# Pairing a minibinder with an exposed strand of a CAP domain

An exposed β-strand poses a double chemical problem: its backbone needs hydrogen-bond partners in the proper register, while the surrounding side chains need neighbors of suitable shape and charge. On the CAP domain-containing protein from Roseovarius sp. TE539, such a strand lay among aromatic rings, histidines and arginines, and a 79-residue minibinder had to accommodate them all.

Target sequence: MFVFCVVLPLTACSSGGESPAAVAAPDPLATEPGLKAGRAGRAINALRGDRGLLPLVSDPRLDAAAAAHARDMRENGFFSHTGSDGASAGDRVRRAGYGYCFVAENLARGPARIERVLEGWMRSPGHRRNLLTVEARDFGFHHGPGGHWVLVLGRPGC

Starting binder sequence: MERKIKRISSNLLDELWEELRKIDPDAMLMLSLGFGDGKKGPVDVIAIFKEDGKTFYLRVFFEFDTVEEQRRFIREILR

The two are predicted to dock like this:
């Protein structure tokens, strides 16, 4: 079995550039630390809104699927879209009561803040495609202890 | 086919993760998957780590059951 790795050095090309105006009102993401629900959703929907996309809606069934998978990966010591019992992301959302026409999943592992994870996902073509998909209506999200991040995107109805 | 590829890649991802953590204890490993309408998209595997103050992105390719599938996958996602 071969693994081909392409290492691309990233020269930071960000010129700061576009004058961040002084913040006239508190940014909810910046000024309300400890809000558990919706912080990831607000950040994702800001990225989507900046690109003219419809916001995703938080769904408790997708949250439950995301939390269960994060727990599975932590407790059983693996990192994969396939659960320890062989379940796919689609199987997990169905178990949570979500019938889907579309499902996507982004995973990350390592010590990072939500901003770091989203930055990484946006720089990865496959992860960015999921974040910016027009196919999804709903999302679920979980950040588990031990540094596992799970985003599940879905469209109901099938 | 998909399950076999994921299983093989899972073992290699664990080995990769162990090596990345030696370089950067704050390394991040990411996986993506999407499918609908009975179609599966490719699995995208990215590692992000710092070395000597520079940030690197490492793209990992999964081994396939045949050389032809592997070459096709590499051509479609590399460059």
């Amino acid at each position: 079995m071969f693994v081909f790795c392409v290492v691309l050095p990233l020269t930071a090309c960000s010129s700061g550039g576009e004058s961040p105006a002084a913040v006239a009102a508190p940014d909810p993401l910046a000024t309300e630390p400890g809000l558990k629900a919706g912080r990831a959703g607000r950040a994702i929907n800001a990225l989507r809104g900046d690109r003219g996309l419809l916001p995703l809606v938080s769904d408790p069934r997708l949250d439950a699927a995301a939390a269960a998978h994060a727990r599975d990966m932590r407790e059983n010591g693996f990192f994969s879209h396939t659960g320890s019992d062989g379940a796919s992301a689609g199987d997990r959302v169905r178990r949570a009561g979500y019938g889907y026409c579309f499902v996507a999943e982004n995973l990350a592992r390592g010590p990072a803040r939500i901003e770091r994870v989203l930055e990484g996902w946006m720089r990865s073509p496959g992860h960015r495609r999921n974040l910016l998909t027009v196919e999804a209506r709903d999302f679920g999200f979980h950040h588990g202890p031990g540094g596992h991040w799970v985003l599940v995107l879905g469209r109901p109805g099938c | 086919m998909e399950r076999k590829i994921k299983r093989i890649s899972s073992n290699l991802l664990d080995e990769l993760w162990e090596e990345l953590r030696k370089i950067d204890p704050d390394a991040m490993l990411m996986l993506s998957l999407g499918f609908g309408d009975g179609k599966k998209g490719p699995v995208d595997v990215i590692a992000i780590f710092k070395e000597d103050g520079k940030t690197f992105y490492l793209r990992v390719f999964f081994e396939f059951d045949t050389v032809e599938e592997q070459r096709r996958f590499i051509r479609e996602i590399l460059r």

All structures were computed, and every effect on binding is a prediction that awaits experiment. Each mutant was made from the baseline, meaning the best design up to that point, and compared with it. Mutations always refer to the binder.

## The paired strand and its flanks

In the starting model, the binder's first strand ran along the target, with binder Leu29, Leu31, Leu33 and the following loop residue Phe35 making backbone hydrogen bonds to target Arg109, Leu107, Glu105 and Val103, respectively.

The predicted outcome for Pro25Tyr, Phe35Gln and Arg59Met, compared with the starting design, was a loss. Only Phe35 had held a steady contact, its backbone bond to target Val103. The mutant could not be placed reliably, so the responsible mutation remained unknown.

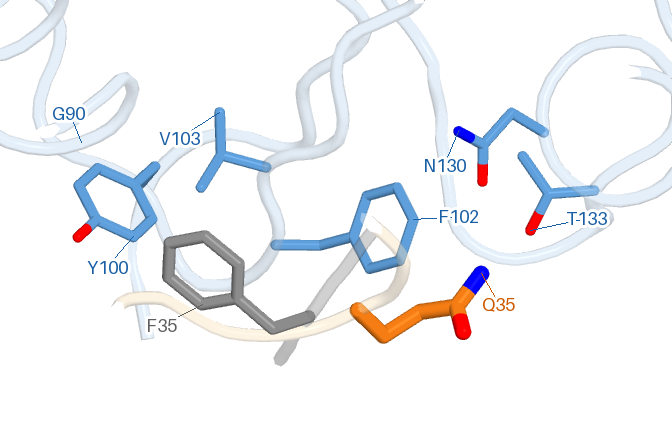
Phe35Gln near target Phe102, Val103 and Asn130, with the old side chain gray, the new one orange and target residues blue. Dashes in these pictures mark polar contacts in a single prediction; only those that persist from model to model count as bonds in the text.

Leu31Tyr, Asp44Arg and Phe56Leu, set against the baseline, were computed to be worse, with no dependable binding mode. Leu31 had nestled against target Phe79, Ser80, His81 and Leu107, while Phe56 only grazed target Pro9. Asp44, on the second strand, had hydrogen-bonded to target Ser124 and the Gly126 backbone. Tyrosine may have been too bulky, and arginine cannot accept hydrogen bonds as a carboxylate does.

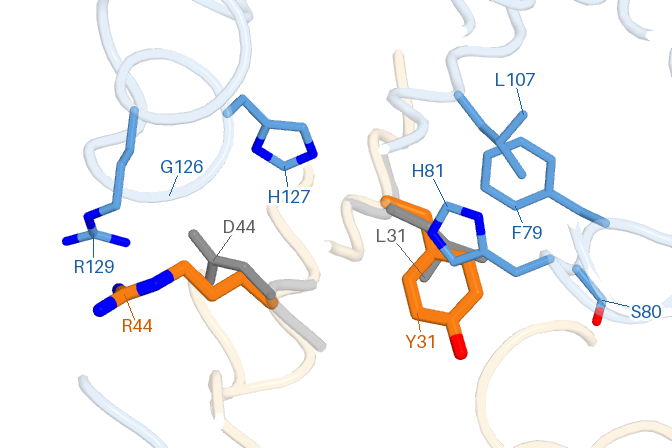
Leu31Tyr and Asp44Arg with target Phe79, His81, Leu107 and Gly126.

With Leu12Ile, Trp17Ser and Gln70Met, the binder was predicted to grip the target less well, and its position became uncertain. Of these helix residues, only Trp17 had steadily touched the target, at Arg109 and Gly110. Serine would cover little of that surface, a plausible but unisolated cause.

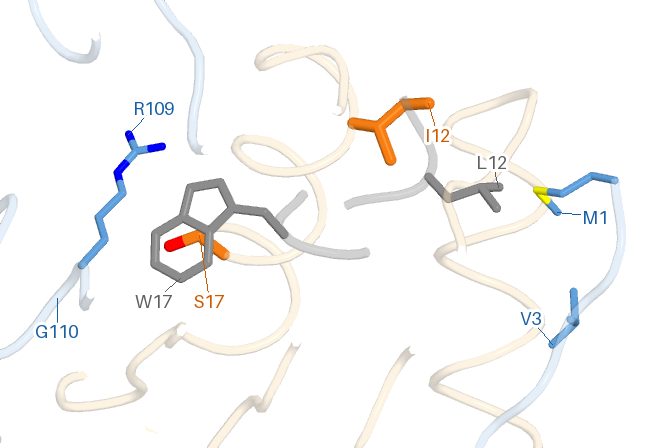
Trp17Ser and Leu12Ile with target Met1, Val3, Arg109 and Gly110.

The Trp17Tyr, Met28Leu and Leu33Ala mutant's predicted affinity rose above the baseline, and all three mutations were kept. Tyr17 preserved the aromatic packing on target Arg109 and Gly110. Leu28 rested on target Gly110, whereas methionine had reached Ala108, Arg116 and Val117. Ala33 still touched target His81 and kept backbone bonds to Glu105 and Asn130, though not to His81. Smaller side chains could apparently serve here, but the contacts did not explain the gain.

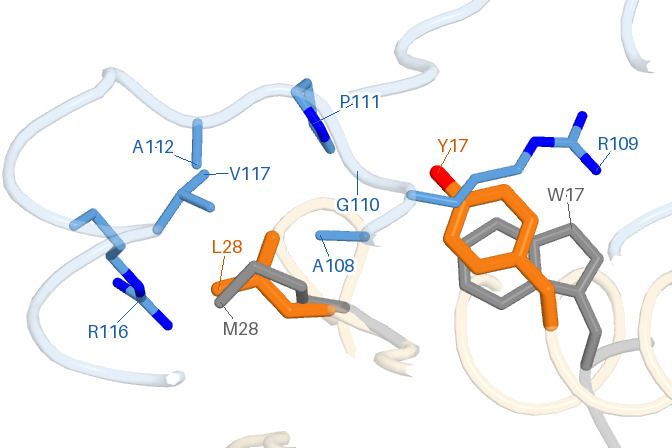
Met28Leu and Trp17Tyr with target Arg109, Gly110, Arg116 and Val117.

Modeling suggested that, upon Leu28Glu, Leu31Arg and Phe64Trp, the binder lost affinity. Glu28 formed a salt bridge with target Arg116, and Trp64 leaned on target Val3. However, the binder shifted: Arg31 paired its backbone with target Arg109 instead of Leu107, bringing two positive charges together, and binder Asp14 and Tyr17 let go of Arg109. That disruption probably outweighed the new contacts.

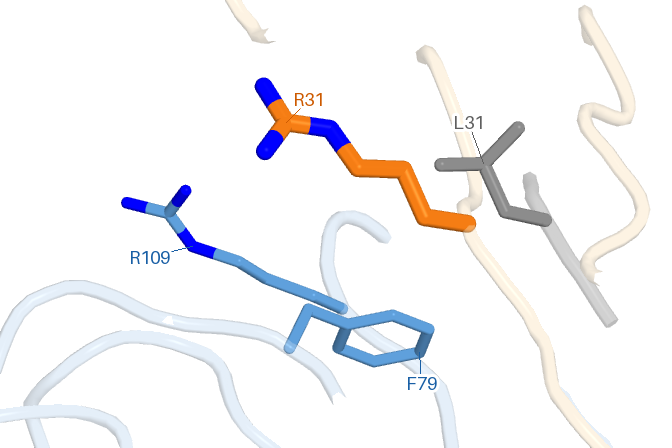
Leu31Arg with target Phe79 and Arg109, the old binder superimposed on the new pose.

Against the target, the Leu31Ile, Phe35Tyr and Asp44Gly mutant was predicted to perform far worse than the baseline. No trustworthy complex emerged. Branched isoleucine may have fitted poorly beside target Phe79 and His81, glycine removed the carboxylate that bonded to target Gly126, and tyrosine added a hydroxyl to a ring that had lain against target Ala89 and Val103. Their effects could not be separated.

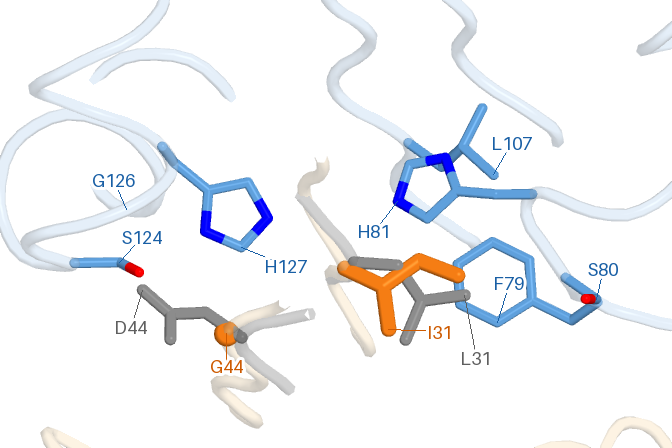
Leu31Ile and Asp44Gly with target Phe79, His81, Ser124 and Gly126.

For Asp14Ser, the computed comparison with the baseline was a wash, and aspartate stayed. This second-helix position traded a salt bridge with target Arg109 for a hydrogen bond to the target Gly77 backbone, perhaps an even exchange.

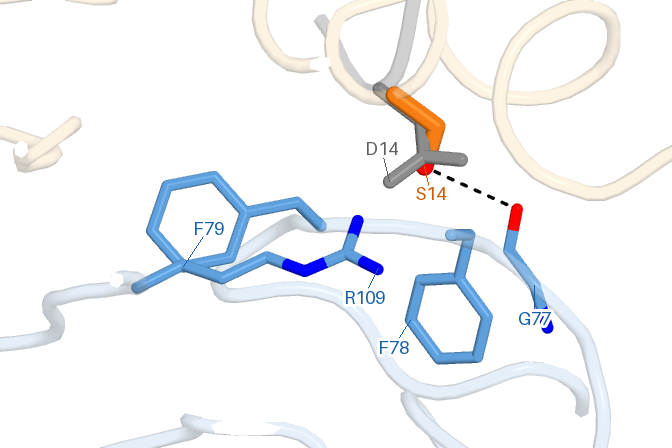
Asp14Ser with target Gly77, Phe78 and Arg109.

## The binder's sheet and the target surfaces around it

Ser10Lys, Pro42Phe and Arg71Leu together came out better than the baseline in the prediction and were carried forward. Pro42, on the second strand, had made no lasting contact, whereas Phe42 lay against target Gly126 and Arg129. Lys10 gave up serine's contact with target Phe78, which binder Asn11 took over, and Leu71 just brushed target Ser88. An aromatic ring suits the flat surfaces of glycine and arginine, but the binder also shifted, and Phe42 could not be given sole credit.

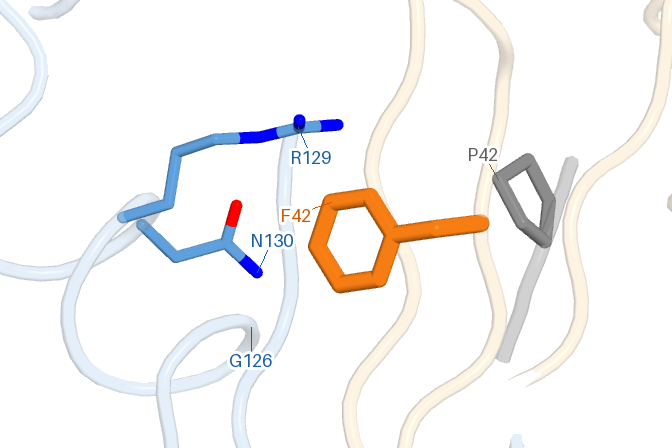
Pro42Phe with target Gly126, Arg129 and Asn130.

With Ser32Gln, Phe42Ser and Asp44Gly, the modeled grip was far weaker, and no convincing arrangement was found. Ser32 had fitted against target Asn106 and hydrogen-bonded to His127, where glutamine may have lacked room. The other mutations stripped away the ring and carboxylate facing the target between Ser124 and Arg129.

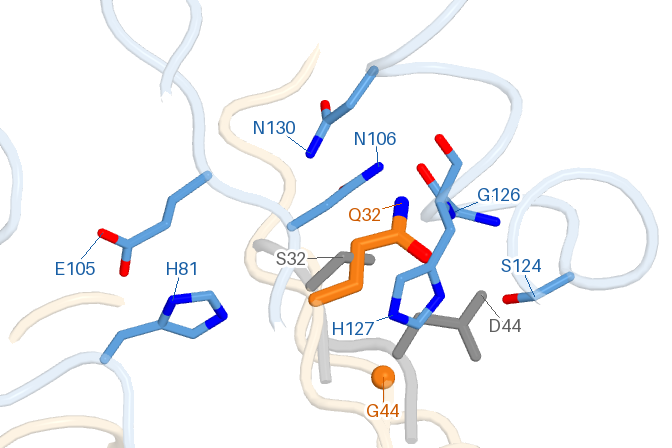
Ser32Gln and Asp44Gly with target Asn106, Ser124 and His127, the mutant superimposed on the earlier pose.

The Leu29Asp mutant's predicted affinity sank far below the baseline, leaving its placement unresolved. Leu29 had covered target Phe79 while its backbone paired with Arg109. Although an arginine was nearby, burying a carboxylate against a phenyl ring was probably costly, and aspartate is also a poor strand former.

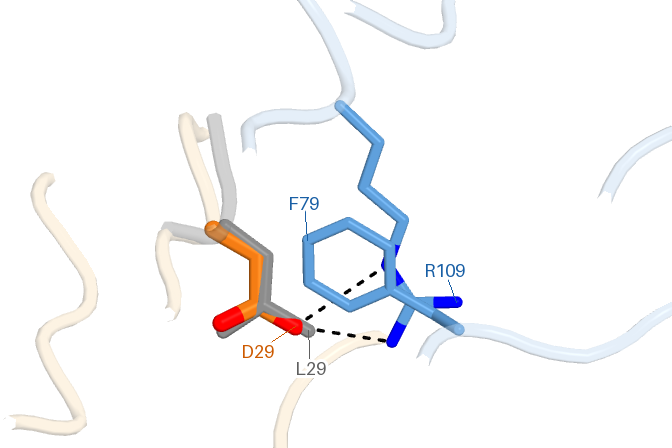
Leu29Asp with target Phe79 and Arg109.

## The binder's last helix and tail

Upon Leu78Met, modeling indicated that the binder lost affinity. Both side chains at this tail position only skimmed target Phe79 and Ser80, so the contacts offered no explanation.

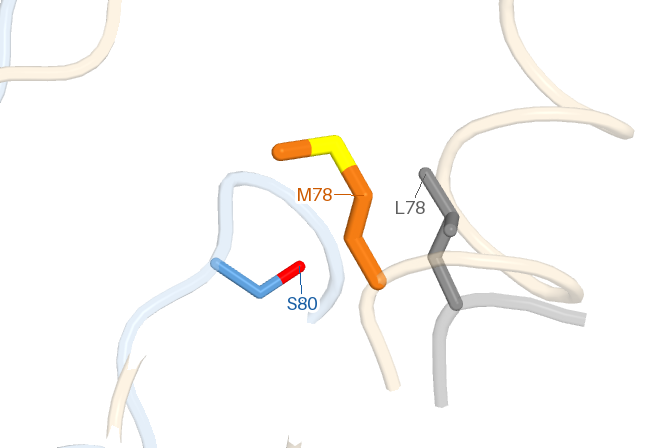
Leu78Met beside target Ser80.

The Ile74Leu mutant was predicted to outperform the baseline and replaced it. Leu74 kept the packing on target His81 and added a backbone hydrogen bond to Thr82, while binder Leu78 gained one to target Ser80. Moving the side-chain branch away from the backbone may have let the helix settle against this target loop.

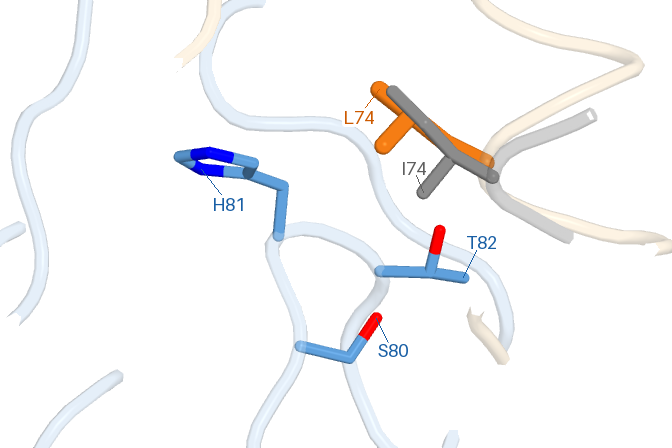
Ile74Leu with target Ser80, His81 and Thr82.

The computed result for Val67Glu was a gain over the baseline, and it was retained. Neither residue touched the target steadily, and elsewhere binder Met30 and Asp44 lost packing on target Val117 and His127, respectively. The interface did not account for the improvement, although glutamate generally suits a helix better than valine.

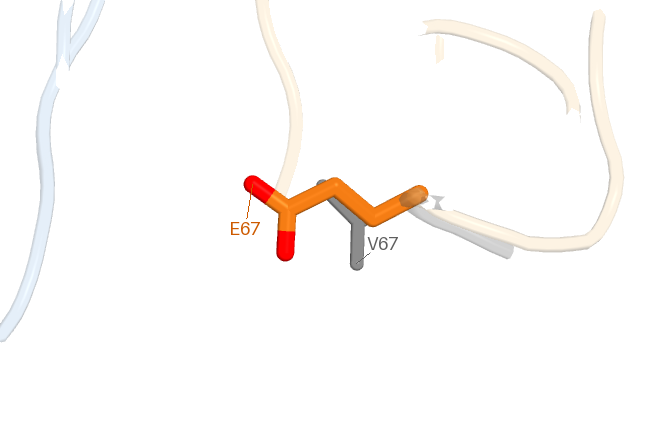
Val67Glu, with no target residue close enough to be drawn.

## The loop facing target Arg129

Asp37Lys, relative to the baseline, was modeled as worse. Asp37 had formed a salt bridge with target Arg129, whereas lysine found no steady partner. Losing that charge pair was the likely cost.

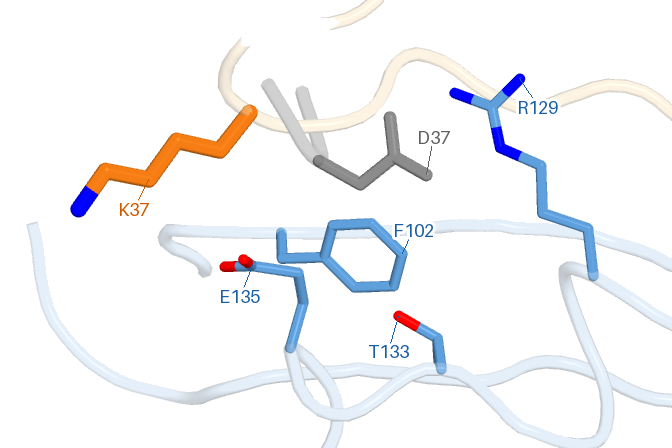
Asp37Lys with target Phe102, Arg129 and Glu135.

With Asp37Gln, the binder was expected to hold the target less tightly. Glutamine made only a glancing contact with target Cys101 and could not replace the salt bridge. Since neutral and positive replacements both fell short, the negative charge itself seemed to matter.

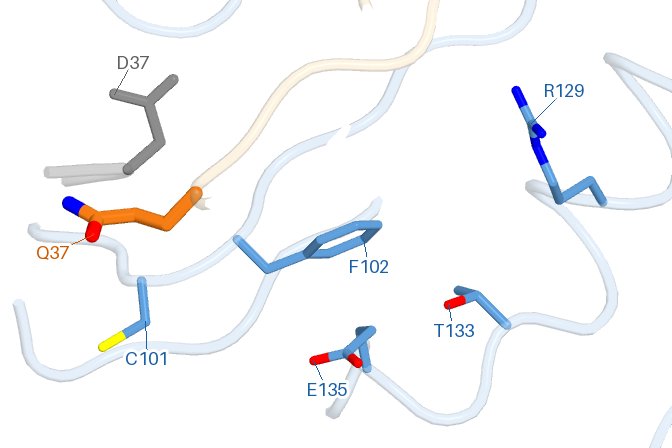
Asp37Gln with target Cys101, Phe102 and Arg129.

The Lys39Ile mutant's computed affinity fell below the baseline. Lys39 had lain against target Arg129 despite their like charges. Isoleucine removed that repulsion but scarcely reached the arginine, and the salt bridge from binder Asp37 disappeared too. Lysine may have helped hold the loop in position.

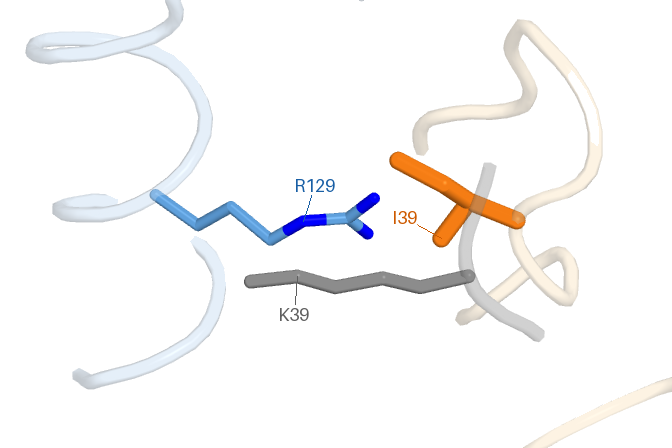
Lys39Ile beside target Arg129.

## The edges of the sheet

Modeling suggested that, with Lys4Glu and Ile46Val, the binder gained affinity, and both were adopted. Position 4 had no steady target contact before or after, and Val46 touched target Ser124 as isoleucine had. Elsewhere, binder Leu28 moved from target Gly110 and Arg116 to Val117. Binder Tyr57, on the third strand, exchanged packing on target Arg123 for packing on Leu10 and a backbone bond with Leu8. The benefit may thus have been indirect, and neither mutation was tried alone.

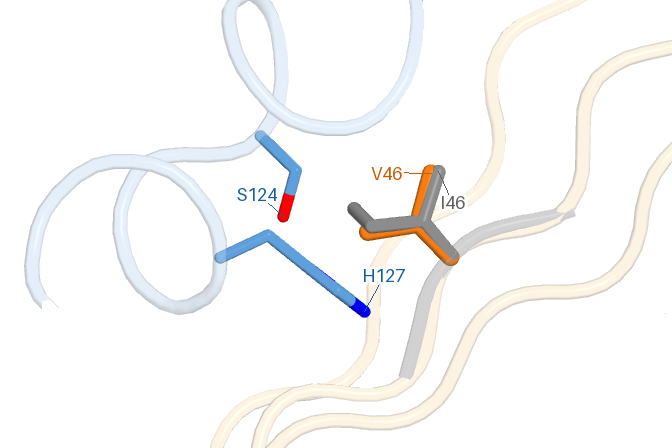
Ile46Val with target Ser124 and His127, the old binder superimposed on the new pose.

The Asp26Asn mutant was predicted to perform on par with the baseline and was not kept. This loop residue bonded to target Arg116 through its backbone in both cases, which probably made its charge dispensable.

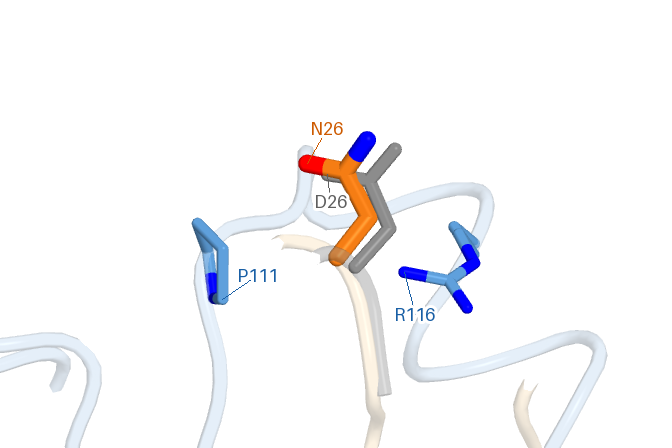
Asp26Asn with target Pro111 and Arg116.

For Gly34Ala, the modeled outcome was a draw with the baseline, so glycine remained. The added methyl group, at the end of the first strand, met target Phe102 and Ala104. Binder Asp37 also reached target Phe102, but binder Phe62 left target Met1, possibly offsetting the new packing.

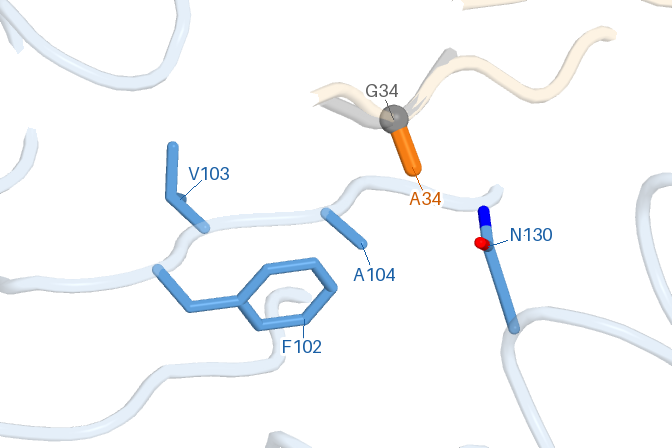
Gly34Ala with target Phe102, Ala104 and Asn130.

## The whole interface

The best design carried Lys4Glu, Ser10Lys, Trp17Tyr, Met28Leu, Leu33Ala, Pro42Phe, Ile46Val, Val67Glu, Arg71Leu and Ile74Leu. It was predicted to bind far better than the start, with a confidently modeled interface.

Final binder sequence: MEREIKRISKNLLDELYEELRKIDPDALLMLSAGFGDGKKGFVDVVAIFKEDGKTFYLRVFFEFDTEEEQLRFLREILR

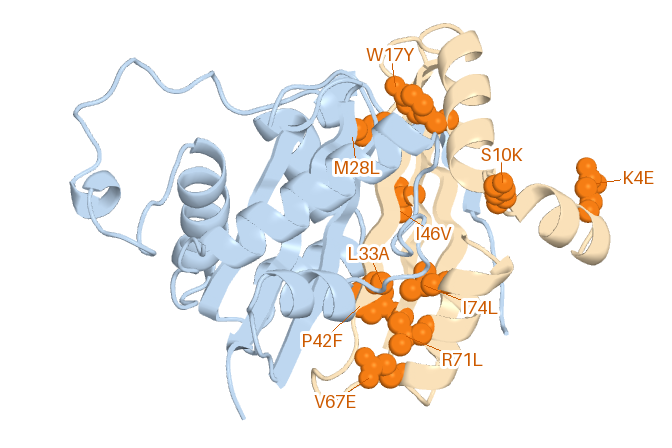
The final complex, with the target pale blue, the binder pale orange and side chains that differ from the start as orange spheres.

The predictions favored a binder strand paired with target Glu105, Leu107 and Arg109, with leucines at binder positions 29 and 31 covering target Phe79 and small residues at 32 and 33. Around it, the preferred designs placed aromatic rings at binder positions 17 and 42, against target Arg109 and Arg129, and leucine at 74, against target His81. They also kept binder Asp37 and Lys39 beside target Arg129, and binder Asp44 bonded to target Ser124 and Gly126. Among these, single mutations supported the choices at 29, 37, 39 and 74, while the rest relied on combined changes.

The models disfavored aspartate at binder position 29, loss of the negative charge at 37, isoleucine at 39 and methionine at 78. Every combination that replaced binder Leu31, Phe35 or Asp44, or cut the ring at 17 or 42 down to serine, was also predicted to bind less well.